Biochemist: How does a small binder cover a surface where greasy side chains sit among charged and polar ones? That is the problem at this largely helical site on a DNA replication protein from Vagococcus.

The target sequence is: MARVLSVIESSVLNLVPQGMDNRRNLKEIASLIDLDMRSIQEIINRLISYGVPICAFRGNNQSGVYIPTNQEELRLGTRAVKSQIKEMMIRVDRVEKADLINWKSAVVTTKQSELEV

The starting minibinder is: MDPDLERELRRLADRIGDRRLRRFARREIRRLAGVDPSSAEYFDILVYFYAGVYRYAGAVPPDSRDGRAAEAMLEVMMTLFMQFEIRNL

Structural biologist: It has to bury hydrophobic surface without stranding polar groups. The structures and binding effects here, however believable, are computed rather than measured. Each candidate is compared with the template, the best design so far.

Biochemist: What happens with Y54L and Q83L together?

Structural biologist: The candidate ranks far worse. In the template, binder Tyr54 rests on target Met89, and binder Gln83 hydrogen-bonds with target Asn45. With both leucines there is no reliable predicted arrangement, so I cannot say which replacement is responsible.

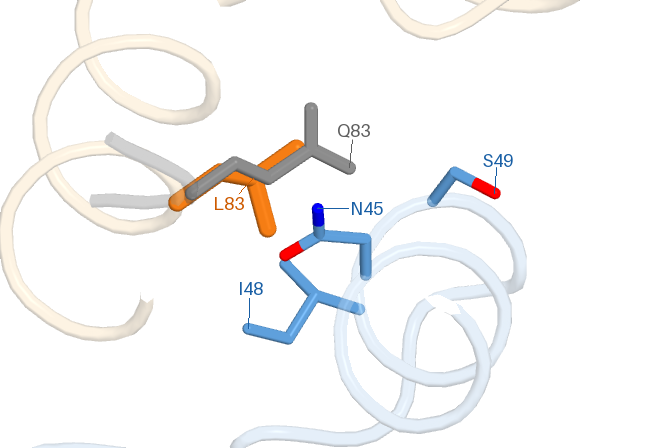
Q83L near target Asn45, Ile48 and Ser49, with the old side chain gray, the new one orange and target residues blue. Only one of the repeated predictions is pictured each time, with dashes for its possible hydrogen bonds; only those that persist from model to model count as bonds in the text.

Biochemist: And V47A with R87Y?

Structural biologist: Computed binding goes up, and this becomes the template. Binder Ala47 touches target Met88, as valine did. Tyr87 keeps arginine's backbone hydrogen bond to target Gln41 and also lies against Arg38, Gln41 and Glu42, while binder Asp36 gains a salt bridge to that Arg38. The ring may suit those long side chains, but this pair cannot apportion credit.

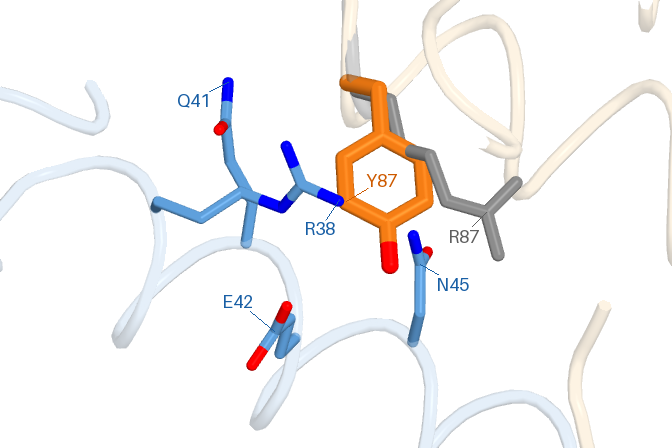
R87Y beside target Arg38, Gln41, Glu42 and Asn45.

Biochemist: What does A51I do?

Structural biologist: It ranks better and is carried forward. On the binder's third helix, alanine meets only target Met89, whereas isoleucine also reaches Val92. The larger side chain probably buries more of this hydrophobic patch.

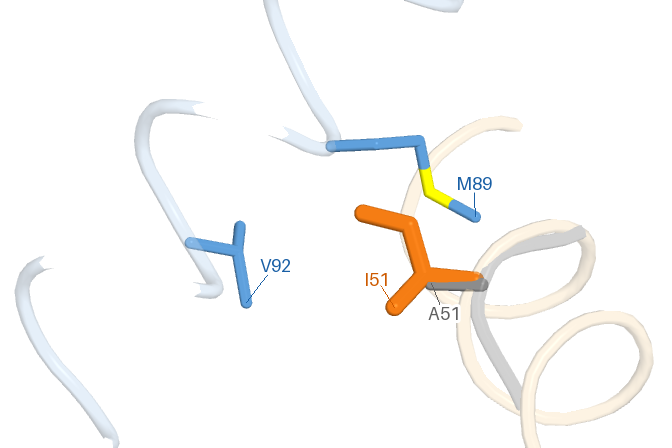
A51I with target Met89 and Val92.

Biochemist: How about S38Q, in a binder loop?

Structural biologist: Computed binding goes down. Serine only grazes target Arg38, while glutamine lies against it and forms a hydrogen bond. Binder Tyr50 also picks up target Met89, but the Asp36 salt bridge disappears. Glutamine may be displacing a more valuable partner for the arginine.

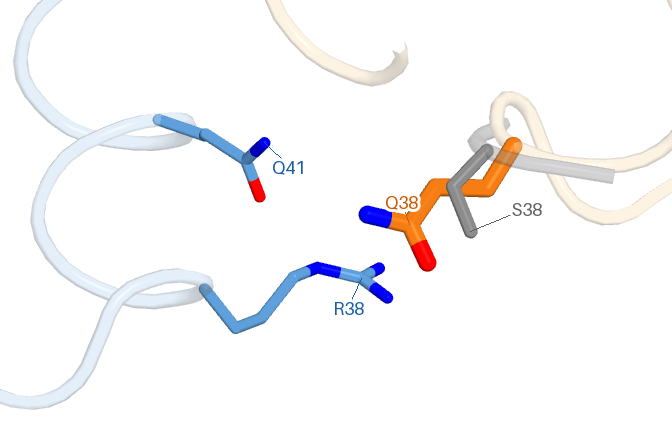
S38Q near target Arg38 and Gln41.

Biochemist: What about R31A?

Structural biologist: The ranking is essentially unchanged, so the template stays. Neither side chain at this position in the binder's second helix makes lasting contact with the target.

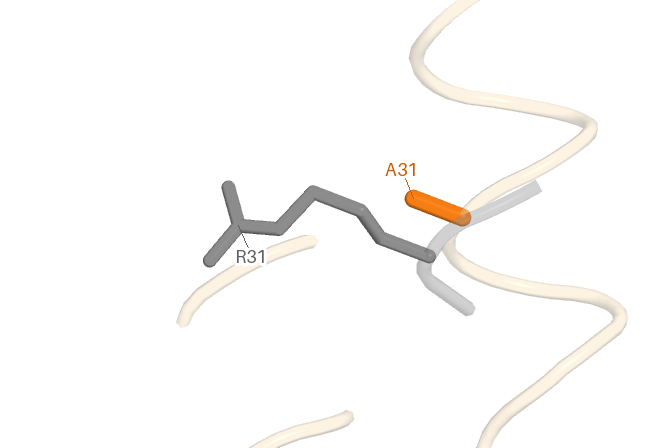
R31A, with no target residue near enough to draw.

Biochemist: And Y54F?

Structural biologist: It ranks about level, and the template keeps tyrosine. Both rings rest on target Met89, suggesting that the hydroxyl contributes little.

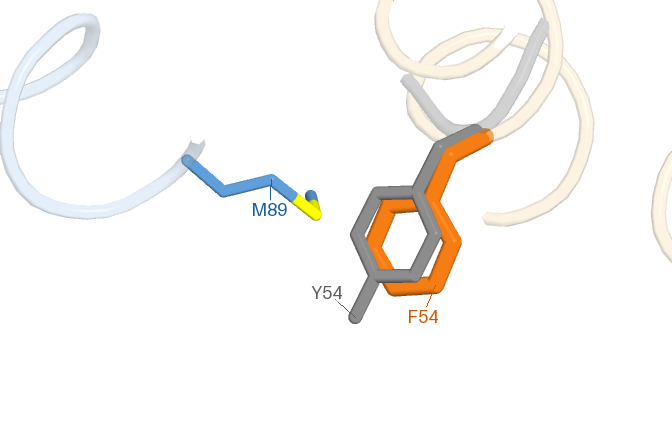
Y54F beside target Met89.

Biochemist: What comes of S38G with E85L?

Structural biologist: This pair ranks worse. Glycine gives up serine's faint touch on target Arg38. In the binder's fourth helix, Glu85 contacts target Ala56 and Val81, but leucine keeps only Ala56, and binder Phe81 loses target Met88. A greasier residue need not fit better, though either replacement could be the cause.

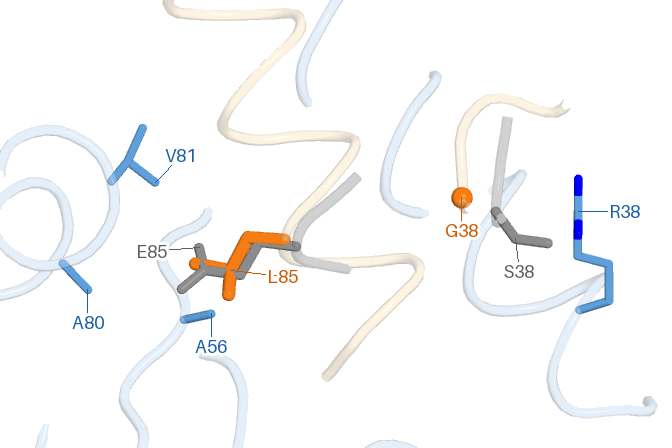
E85L and S38G with target Arg38, Ala56, Ala80 and Val81.

Biochemist: And Y50W with M82Q?

Structural biologist: Down goes computed binding. Tryptophan adds target Met89 to tyrosine's contact with Ile85. Binder Met82 sits against target Thr78 and Val81, whereas glutamine retains only Val81. A polar amide may suit that spot poorly, but the two effects are entangled.

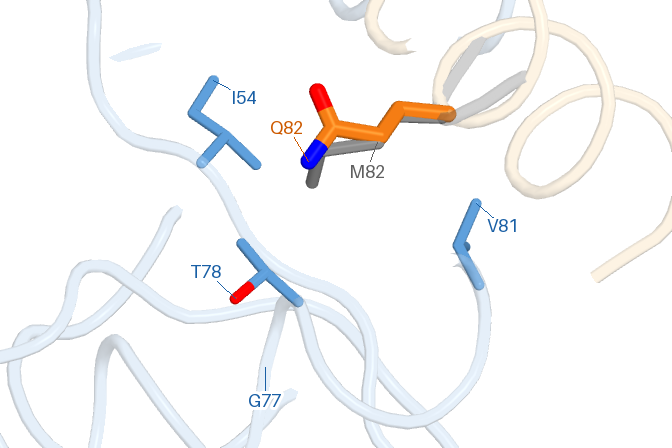
M82Q among target Ile54, Gly77, Thr78 and Val81.

Biochemist: What does F43M change?

Structural biologist: Little in the ranking, so phenylalanine stays. Its ring, on the binder's third helix, covers target Gln84 and Met88, while methionine just brushes Met88. Those contacts apparently carry little weight.

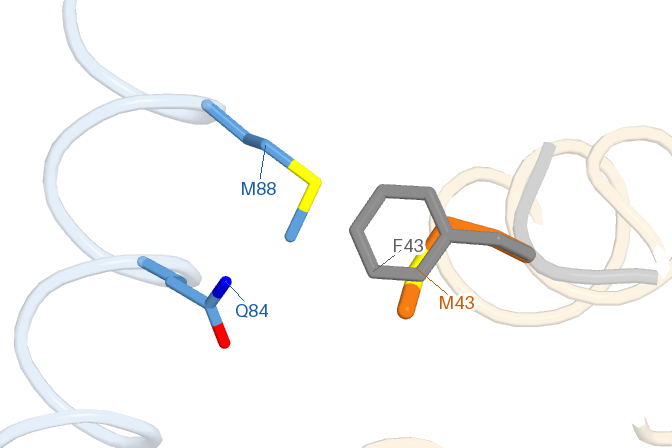
F43M near target Gln84 and Met88.

Biochemist: How does M78F fare?

Structural biologist: It ranks better, giving a new template. On the binder's fourth helix, methionine contacts target Lys82 and Ile85. Phenylalanine keeps both and adds Thr78 and Val81. Its broad, rigid ring plausibly covers these neighboring turns of the target helix more fully.

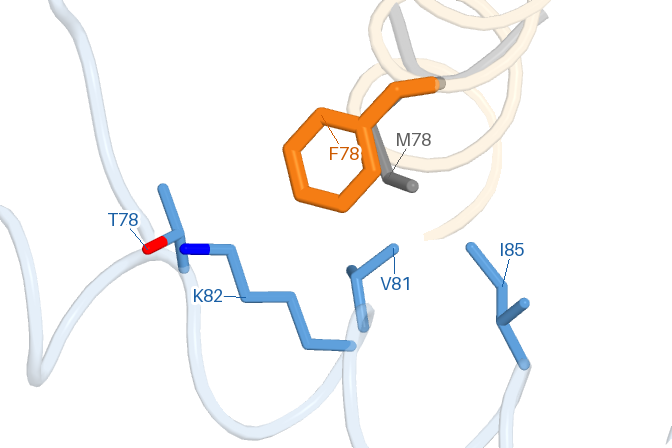
M78F against target Thr78, Val81, Lys82 and Ile85.

Biochemist: What about Y87R, restoring the starting residue?

Structural biologist: Computed binding goes down. Arginine keeps the backbone hydrogen bond to target Gln41 and forms a salt bridge with Glu42, but the ring's packing across Arg38, Gln41 and Glu42 is gone. Binder Leu89 also loses target Gly64. This isolates a benefit from tyrosine, whose flat surface seems worth more here than an exposed charge pair.

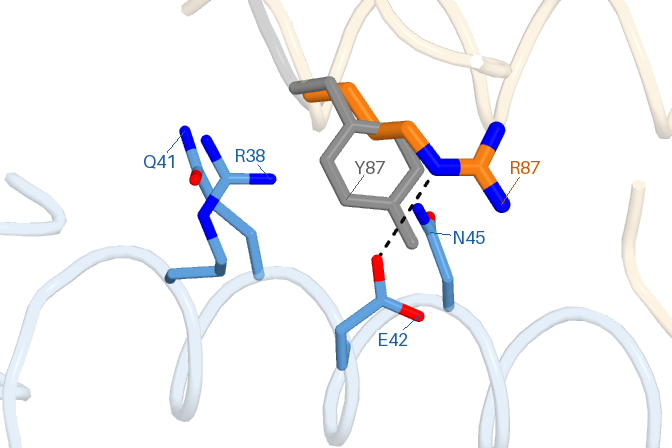
Y87R beside target Arg38, Gln41, Glu42 and Asn45.

Biochemist: And M82N?

Structural biologist: That candidate ranks worse. Asparagine loses methionine's contact with target Thr78 and scarcely reaches Val81. Like the earlier glutamine result, this suggests a preference for a long, nonpolar side chain.

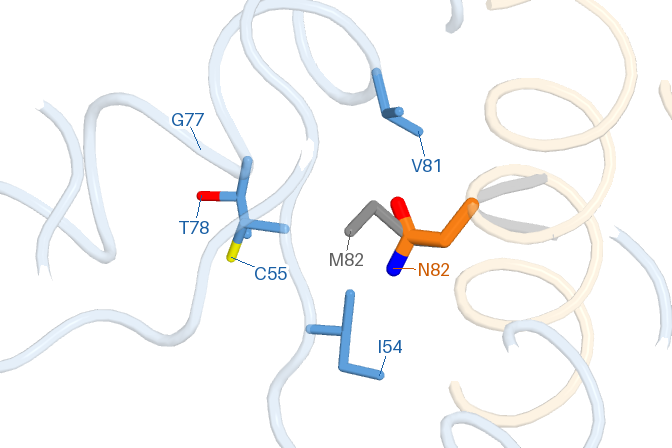
M82N among target Ile54, Cys55, Gly77, Thr78 and Val81.

Biochemist: What happens with Y87H and L89Y?

Structural biologist: Computed binding goes down sharply. Histidine keeps the backbone bond to target Gln41 and hydrogen-bonds to Asn45, but loses tyrosine's packing. At the binder's tip, Leu89 nestles among target Leu26, Ala56, Arg58 and Gly64. Tyrosine there keeps Leu26, leans on Ser63 and bonds to the backbone of Ser63 and Gly64, leaving Ala56 and Arg58.

The binder also loses the Asp36 salt bridge, Glu85's contact with target Ala56, and Asn88's backbone bond to target Arg58. The tail seems to shift, though neither replacement can be singled out.

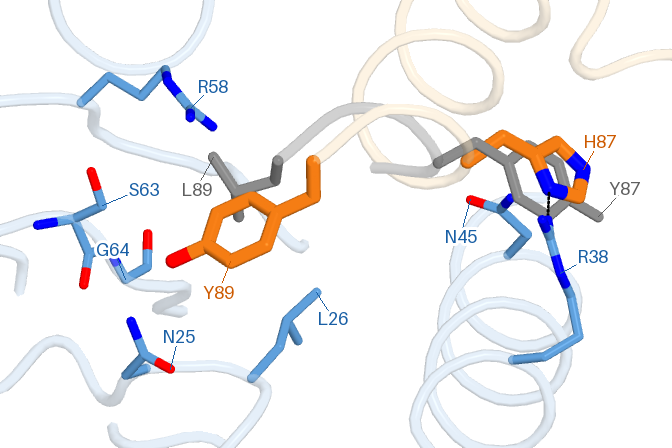
L89Y and Y87H with target Leu26, Arg38, Asn45, Arg58, Ser63 and Gly64.

Biochemist: What does F81Y do?

Structural biologist: It ranks worse. Binder Phe81 lies on target Val81, Ile85 and Met88, and tyrosine loses Met88. The hydroxyl is probably awkward against so hydrophobic a surface.

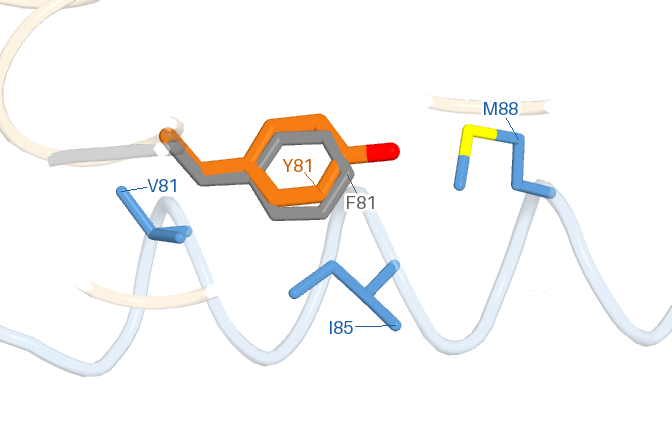
F81Y with target Val81, Ile85 and Met88.

Biochemist: How about P3E?

Structural biologist: Computed binding holds steady, and proline stays. It skims target Arg46 from the start of the binder's first helix. Glutamate makes no persistent contact, despite its complementary charge.

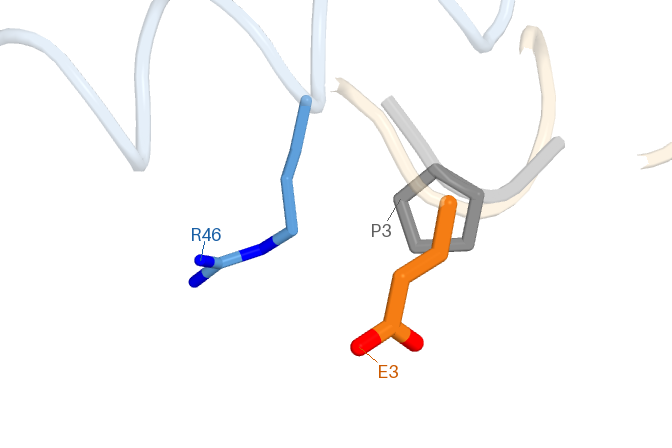
P3E near target Arg46.

Biochemist: And F43M on the template that now carries Phe78?

Structural biologist: Again the ranking hardly moves, and the template is retained. Methionine trades the ring's contacts with target Gln84 and Met88 for a light touch, this time on Gln84.

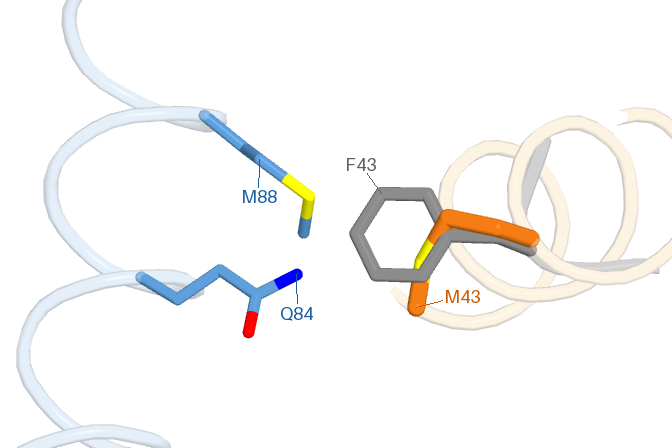
F43M beside target Gln84 and Met88.

Biochemist: What about R55K?

Structural biologist: It ranks much the same and is not kept. Arg55, on the binder's third helix, forms salt bridges with target Asp93 and Glu96, while lysine pairs only with Glu96. Keeping the positive charge may be enough.

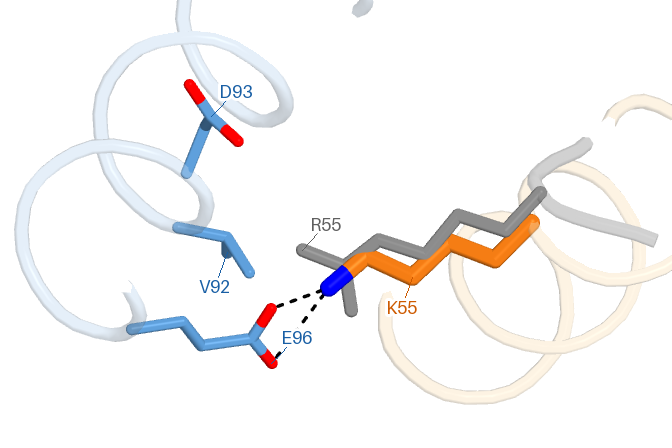
R55K near target Val92, Asp93 and Glu96.

Biochemist: Which design comes out on top?

Structural biologist: The template carrying V47A, A51I, M78F and R87Y. It ranks far better than the start, with a confidently predicted interface.

Its sequence is: MDPDLERELRRLADRIGDRRLRRFARREIRRLAGVDPSSAEYFDILAYFYIGVYRYAGAVPPDSRDGRAAEAMLEVMFTLFMQFEIYNL

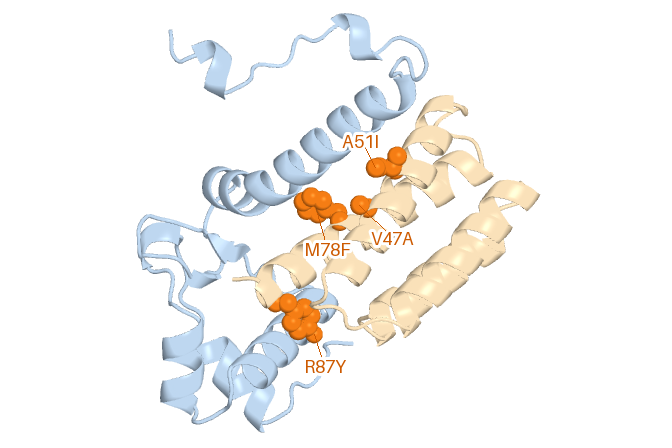
The final complex, with the target pale blue, the binder pale orange and side chains that differ from the start as orange spheres.

Biochemist: So what does this target want from a binder?

Structural biologist: The predictions favor close hydrophobic coverage of the target helix from Thr78 to Val92. On the binder, that means isoleucine at 51, phenylalanine at 78 and 81, and methionine at 82, with either tyrosine or phenylalanine at 54. They also favor binder Tyr87 lying across target Arg38, Gln41 and Glu42.

Binder Gln83, Glu85 and Leu89 are sensible to keep, though they change only in paired replacements. Binder Ile86 contacts target Gln41, Ile44 and Asn45 but is untested. Binder positions 3, 31, 43 and 55 tolerate the replacements tried.

The predictions argue against a hydroxyl at binder position 81, an amide at 82, arginine at 87, and loop changes that cost Asp36 its salt bridge to target Arg38. A new hydrogen bond or charge pair is a poor bargain in these models when it comes at the expense of existing contacts.